Client: The target is a YlxR domain-containing protein: MTETADARPEKLRERTCIGCRKRDSPSDLLRMTVSGGRVLPDPAHRAPGRGAHLHPVTECLDLAERRKAFPRAFKVPGPLDLTLVRAQVEQ

The starting design is an 87-residue minibinder: SPELRAAVAVAASILLKMAETRDDEDFERKRREVLRAHRAIRGDRGEAEIERLLRQLGRVRRRAAGNPRAYREARRLVRQIVRVLAQ

This is the structural model for those sequences.
Amino acid sequence: MTETADARPEKLRERTCIGCRKRDSPSDLLRMTVSGGRVLPDPAHRAPGRGAHLHPVTECLDLAERRKAFPRAFKVPGPLDLTLVRAQVEQ
Amino acid sequence: SPELRAAVAVAASILLKMAETRDDEDFERKRREVLRAHRAIRGDRGEAEIERLLRQLGRVRRRAAGNPRAYREARRLVRQIVRVLAQ
């Protein structure tokens, strides 16, 4: 059975927060990429490459860091520099 | 450089909030965050000019409540700081 976009558009487009592991609309999540050992915020969802998603709240950022979710999500050795993502989240 | 673009975008978002905040402690916290994001990528390059412009922003935004001309001036300063950050 094929579902239309009108029937379930949000569930077909949901992403998982790497901090709390809950699913949410991409519009409620911060997309992030990695370059040069740094995690880069991509709030416009436009940067190329592998992405990961996070609720833009300190609680989810801390969970993701504690769970070592960033190296796992990006499939790179860790640790990664979170300075820019933390600045984005905490503003 | 994707790192520079990301740092500039983070700083620009913070600068827009700085132009609107009435809380002097919040302004000072955000000023330090802008400088931290800049230093992470650029070190101290251009920091003296950025600090000068941030002081101007602090003065202008205190006048901006209910004053459209001062608000437009604050927004022009934000754009100028972003250009320096992106150099």

How does it sit on the target?

Consultant: All structures and outcomes here are computed, not measured. On the binder's first helix, Glu3 hydrogen-bonds to target Ser35, while Ala6, Ala7 and Val10 rest against target Leu40, Leu84 and the Ala87/Gln88 pair, respectively. Binder Ser13 and Lys17 hydrogen-bond to target Gln91, with binder Ile14 lying against it.

On the second helix, Arg36 meets target Thr83, and Glu33 lies near the similarly charged target Glu90. Target Arg38 touches binder Ile41 and hydrogen-bonds to the backbone of binder Ala40. Each candidate is compared with the reference, the best design so far.

Client: What do the binder mutations Ser13Thr and Ile14Thr do?

Consultant: They are predicted to weaken binding greatly. Both original residues engage target Gln91, and the candidate has no reliable pose. Added branching at 13 or reduced nonpolar surface at 14 may spoil that fit.

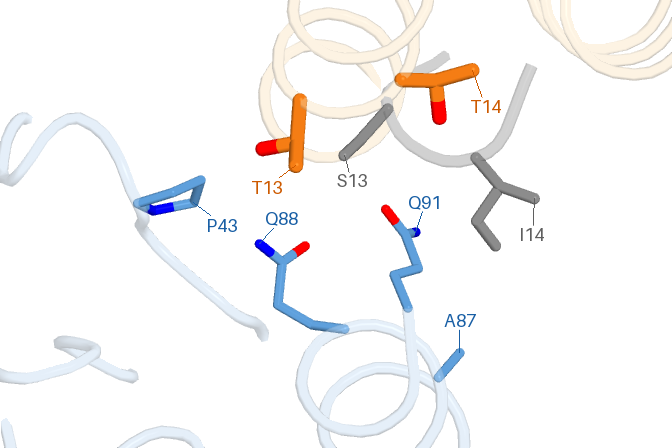
Ser13Thr and Ile14Thr, with old side chains gray, new ones orange, and target Pro43, Ala87, Gln88 and Gln91 blue. Each close-up shows one of several predicted models, with close polar atoms joined by dashes; the text counts only contacts that most of the models share.

Client: How about Glu3Asn, Lys17His and Ala37Ser?

Consultant: That candidate is far inferior by the score, and its placement is uncertain. Shorter side chains at 3 and 17 may fall short of target Ser35 and Gln91, while serine brings a hydroxyl near nonpolar target Leu84.

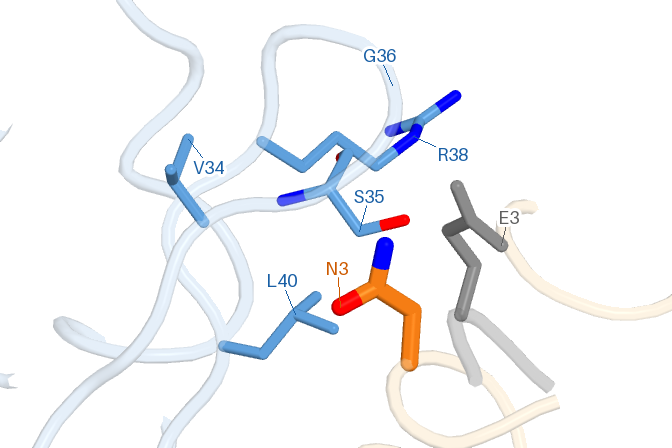
Glu3Asn, overlaid on the reference pose, near target Ser35, Gly36 and Arg38.

Client: And Val10Ser with Ile14Ser?

Consultant: The pair is predicted to weaken binding sharply. No dependable pose emerges, plausibly because small polar serines cannot replace the hydrocarbon covering target Ala87, Gln88 and Gln91.

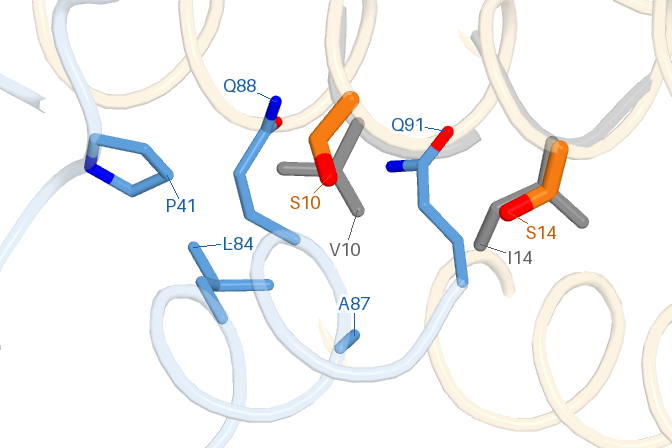
Val10Ser and Ile14Ser on the reference pose, beside target Ala87, Gln88 and Gln91.

Client: What about Val10Ala with Ala37Ile?

Consultant: By the score it is far inferior, with no trustworthy docking. Alanine offers target Ala87 and Gln88 less surface than valine, and isoleucine may crowd target Leu84, which binder Ala37 only grazes.

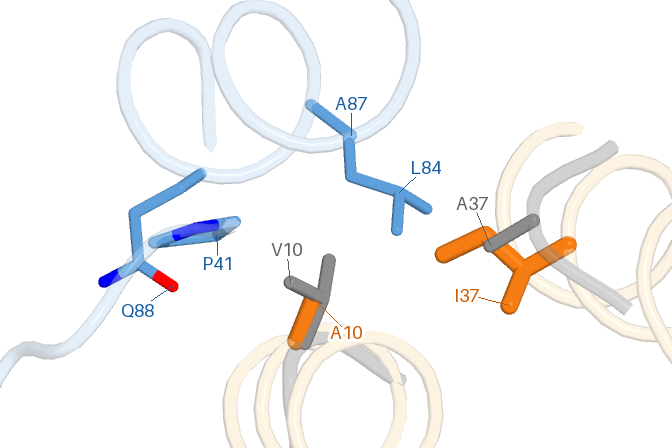
Val10Ala and Ala37Ile on the reference pose, with target Leu84, Ala87 and Gln88.

Client: How do Ala6Phe and Ile14Asn fare?

Consultant: They are predicted to weaken binding severely, leaving the pose unresolved. A phenyl ring may not fit where alanine meets target Leu40, and asparagine removes nonpolar surface beside target Gln91.

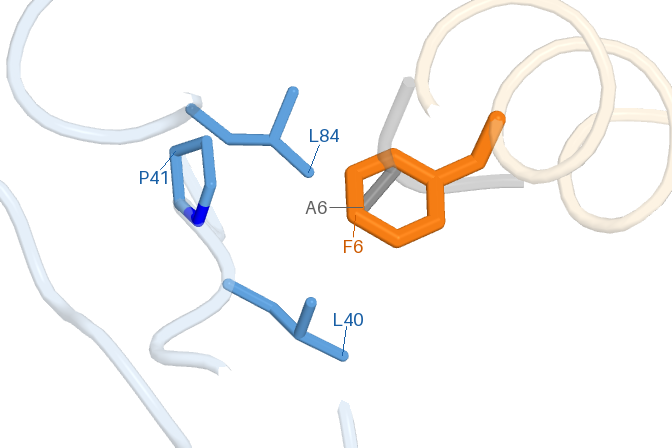
Ala6Phe beside target Leu40, Pro41 and Leu84.

Client: What about Ile41Val?

Consultant: It is predicted to strengthen binding greatly, and this candidate becomes the reference. Both side chains lie against target Arg38, so that contact does not explain the gain. Being one carbon smaller, valine may let the second helix settle closer. In this new reference, binder Ala40 also touches target Thr83, and binder Glu3 hydrogen-bonds to the backbone of target Gly36.

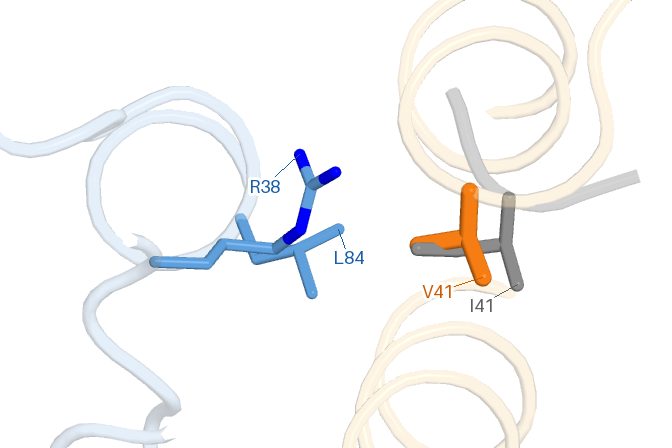
Ile41Val with target Arg38 and Leu84.

Client: And Glu3Asp, Ala40Asp and Val41Leu together?

Consultant: They are far inferior by the score, and no convincing complex forms. Asp3 has less reach toward target Ser35 and Gly36, Asp40 puts charge where a methyl meets target Thr83, and Leu41 restores bulk beside target Arg38. Any could be responsible.

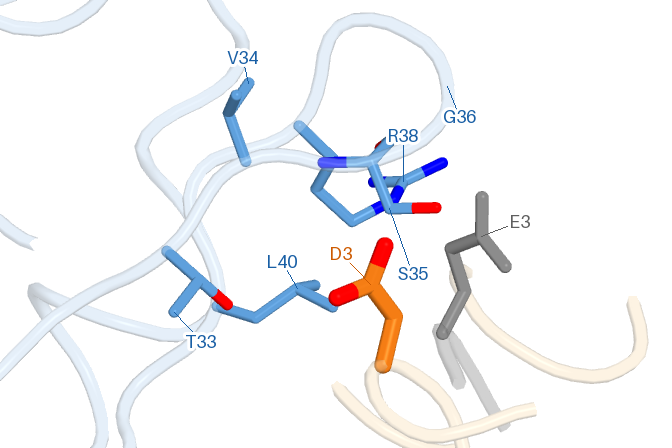
Glu3Asp on the reference pose, near target Ser35, Gly36 and Arg38.

Client: What happens with Lys17Gln, Ala37Phe and Ala40Asp?

Consultant: Binding is predicted to weaken greatly, with no settled pose. Alanines facing target Leu84 and Thr83 both grow, which may push the second helix away, and lysine's hydrogen bond to target Gln91 may go unreplaced.

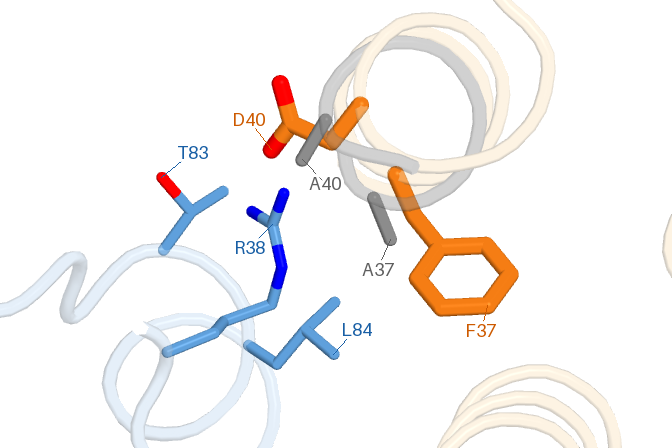
Ala40Asp and Ala37Phe on the reference pose, with target Arg38, Thr83 and Leu84.

Client: How about Ile14Met with Ala37Leu?

Consultant: This candidate is far inferior by the score. Met14 still touches target Gln91, and Leu37 now presses against target Leu84 and Ala87. However, binder Val10 loses target Pro41, binder Arg36 loses target Thr83, and binder Glu33 moves away from target Glu90. The added bulk seems to gain local contact by shifting the wider interface.

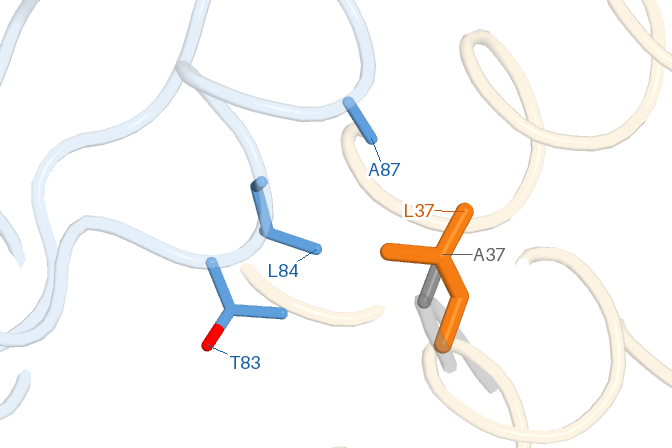
Ala37Leu with target Thr83, Leu84 and Ala87.

Client: And Pro2His with Ala37Tyr?

Consultant: They are predicted to weaken binding markedly, and the binder cannot be placed reliably. Its Pro2 only brushes target Ser35 and Leu40, as its Ala37 does target Leu84. Light contact need not mean room for a ring, so crowding is plausible.

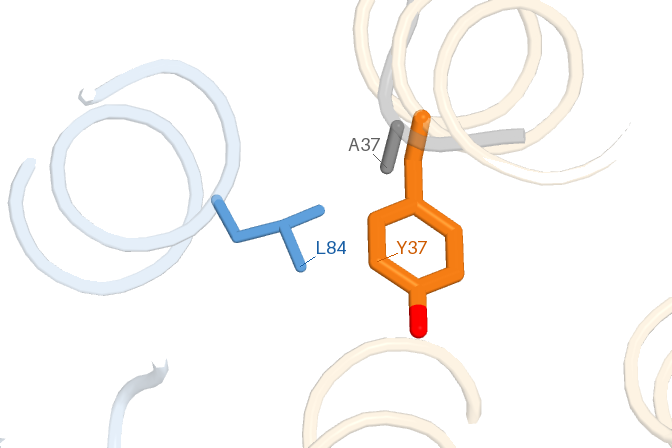
Ala37Tyr on the reference pose, beside target Leu84.

Client: What of Ala7Phe, Ile14Asp and Lys17Asn?

Consultant: The score rates them far inferior, and the pose is uncertain. Phenylalanine may collide with target Leu84 where alanine fits, while the other mutations alter both packing and hydrogen bonding around target Gln91.

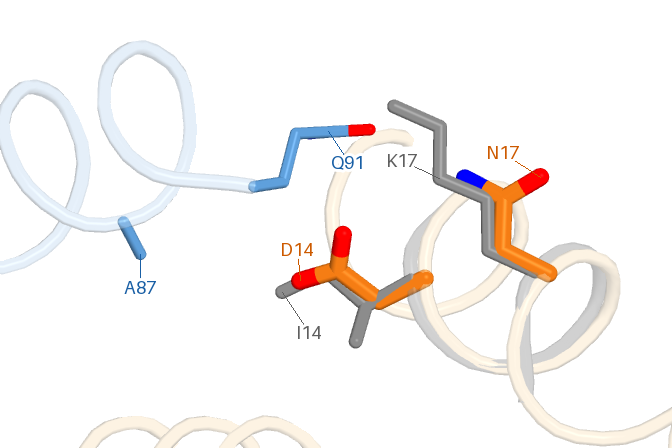
Ile14Asp and Lys17Asn on the reference pose, with target Ala87 and Gln91.

Client: What does Ala40Arg do alone?

Consultant: It is predicted to weaken binding greatly, leaving no credible pose. Alanine sits against target Thr83 with its backbone bonded to target Arg38. Since candidates carrying aspartate here also fare poorly, this close approach probably suits a small, uncharged residue.

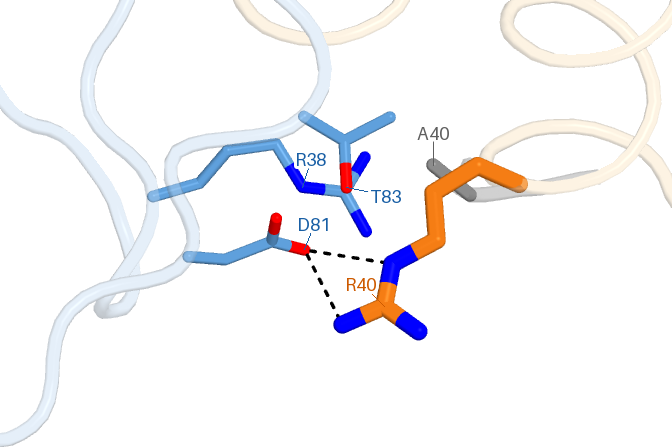
Ala40Arg with target Arg38, Asp81 and Thr83.

Client: How do Glu33Asp and Tyr71Glu fare?

Consultant: The candidate is superior by the score, and both mutations carry forward. Asp33 remains near target Glu90, though its shorter chain might ease the repulsion, and binder Ile14 gains contact with target Ala87. Position 71, on the binder's fourth helix, has no lasting target contact before or after. Neither mutation can be credited alone.

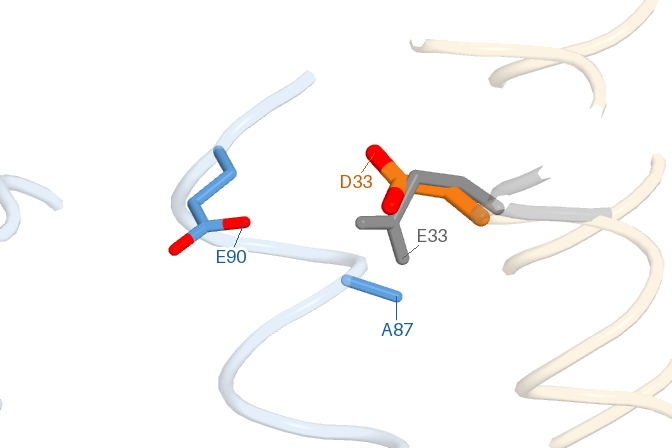
Glu33Asp with target Ala87 and Glu90.

Client: And Lys30Leu with Arg75Gln?

Consultant: They are predicted to weaken binding sharply, with no dependable placement. Binder Lys30 only skims target Gln91, and Arg75, on the fourth helix, has no stable target partner, so the contacts do not explain this.

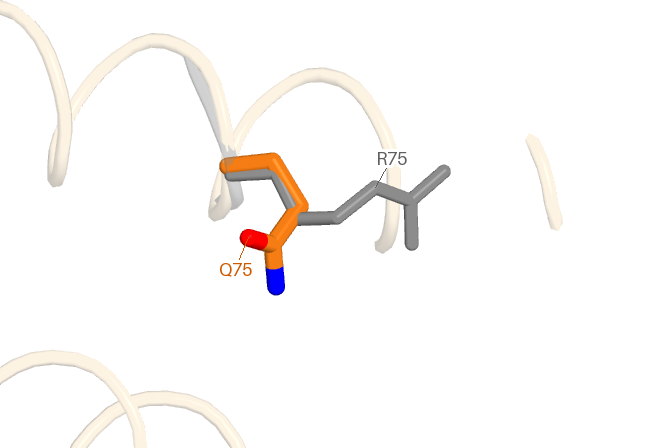
Arg75Gln on the reference pose, with no target residue close enough to draw.

Client: What about Pro2Thr?

Consultant: It is about level by the score, so the reference keeps proline. Either residue only brushes target Ser35 and Leu40. Binder Glu3 loses its hydrogen bond to target Ser35, suggesting that this bond alone is not decisive.

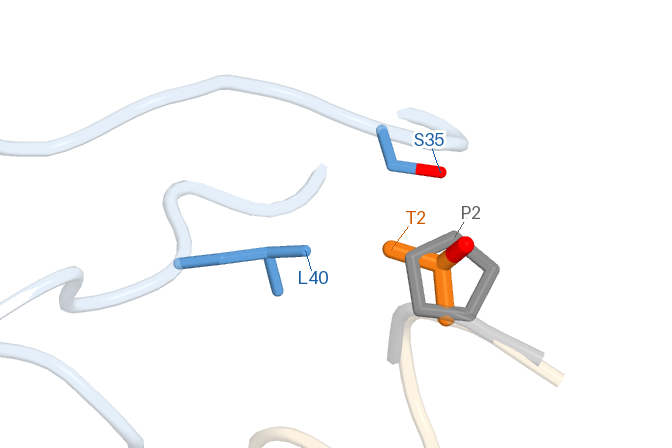
Pro2Thr beside target Ser35 and Leu40.

Client: How about Arg36Thr with Ala40Asp?

Consultant: That pair is far inferior by the score and yields no clear pose. Both original residues rest on target Thr83, so shortening one and charging the other may undo that patch.

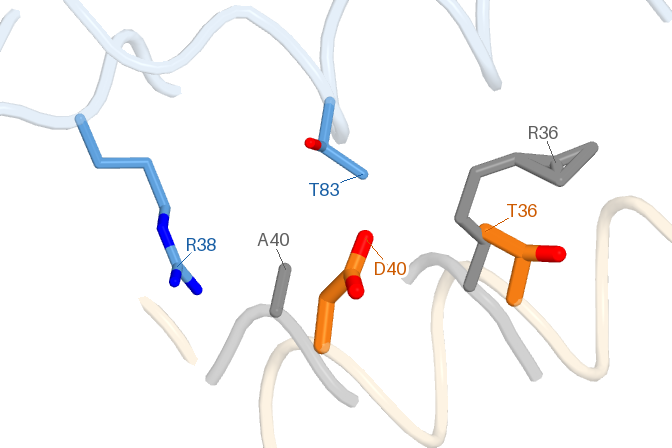
Ala40Asp and Arg36Thr with target Arg38 and Thr83.

Client: What happens with Pro2Asn and Val10Ile?

Consultant: Binding is predicted to weaken greatly. Asn2 grazes only target Leu40, while Ile10 keeps target Pro41 and Ala87 but trades Gln88 for Leu84. Binder Glu3 exchanges its hydrogen bonds to target Ser35 and Gly36 for contact with target Leu40 and a salt bridge to target Arg38. Binder Ile14 also loses target Ala87. The extra carbon at 10 may displace the helix, though Asn2 could contribute.

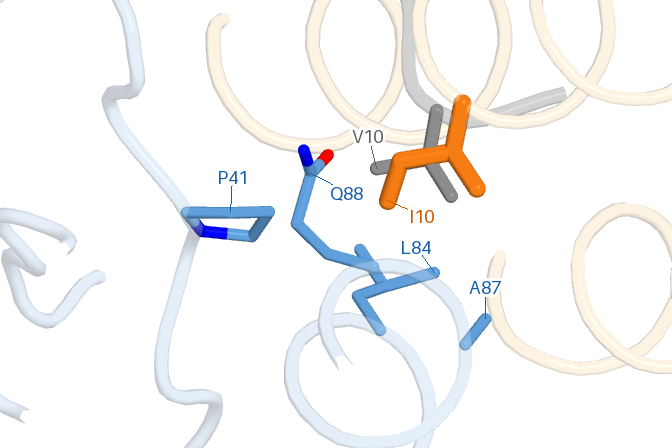
Val10Ile among target Pro41, Leu84, Ala87 and Gln88.

Client: And Leu16Glu, Asp33Leu and Glu47Val?

Consultant: They are predicted to strengthen binding, and all three enter the reference. Leu33 removes a negative charge beside target Glu90 and lies against both it and target Gln91. Binder Arg36 gains a salt bridge to that glutamate and binder Arg29 hydrogen-bonds to its backbone, although binder Ile14 loses target Ala87. Binder positions 16 and 47 make no lasting target contact either way, so relief of repulsion at 33 is a plausible explanation, but no candidate isolates it.

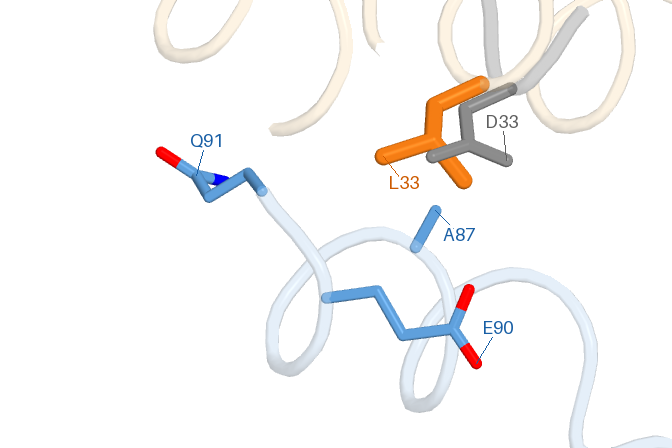
Asp33Leu with target Ala87, Glu90 and Gln91.

Client: What about Ala6Leu with Val10His?

Consultant: It is far inferior by the score, without a reliable pose. Leucine may crowd target Leu40, and histidine is probably too large and polar for valine's place among target Pro41, Ala87 and Gln88.

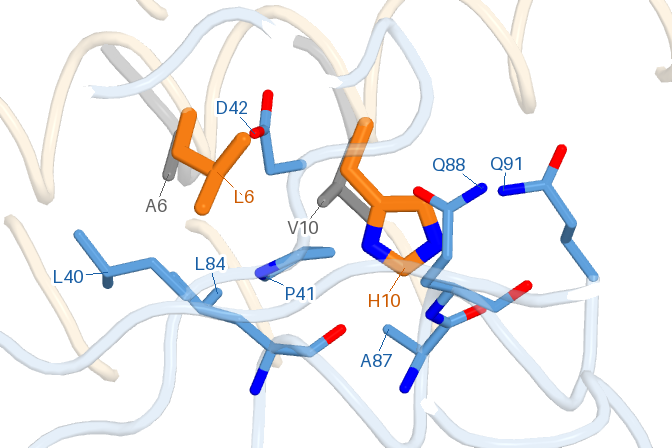
Val10His and Ala6Leu on the reference pose, near target Leu40, Pro41, Ala87 and Gln88.

Client: Which design is best overall?

Consultant: The one carrying Leu16Glu, Glu33Leu, Ile41Val, Glu47Val and Tyr71Glu. It is far superior to the start by the score, and its interface is confidently predicted.

Its sequence is: SPELRAAVAVAASILEKMAETRDDEDFERKRRLVLRAHRAVRGDRGVAEIERLLRQLGRVRRRAAGNPRAEREARRLVRQIVRVLAQ

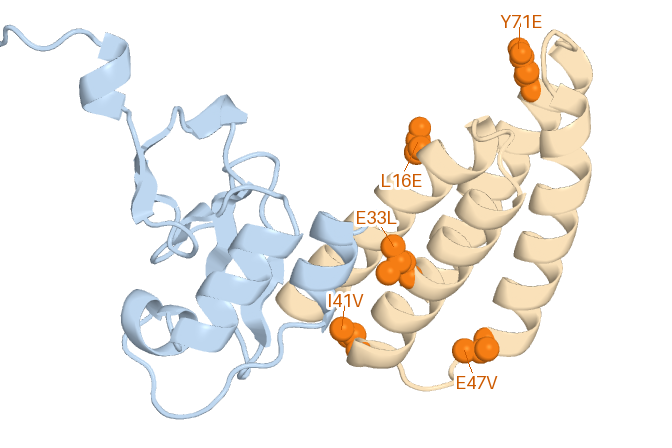
The whole final complex, with the target pale blue, the binder pale orange and side chains that differ from the start as orange spheres.

Client: So what does this target want from a binder?

Consultant: The predictions favor two closely seated helices with compact side chains at the center. On the first, that means alanines at 6 and 7 against target Leu40 and Leu84, and valine at 10 among target Pro41, Ala87 and Gln88. Binder Glu3 reaches the target's Ser35 and Gly36, while binder Ser13, Ile14 and Lys17 surround target Gln91 with hydrogen bonds and nonpolar surface.

On the second helix, the clearest preferences, each isolated by a single mutation, are valine over isoleucine at 41 and alanine over arginine at 40, both beside target Arg38. The predictions also favor alanine at 37, and leucine at 33 with arginines at 29 and 36 around target Glu90.

They disfavor extra bulk at binder positions 6, 7, 10, 37 and 40, polar replacements at 10 and 14, and an acid facing target Glu90. Most of those lessons come from combined mutations, so they are less certain for any one position.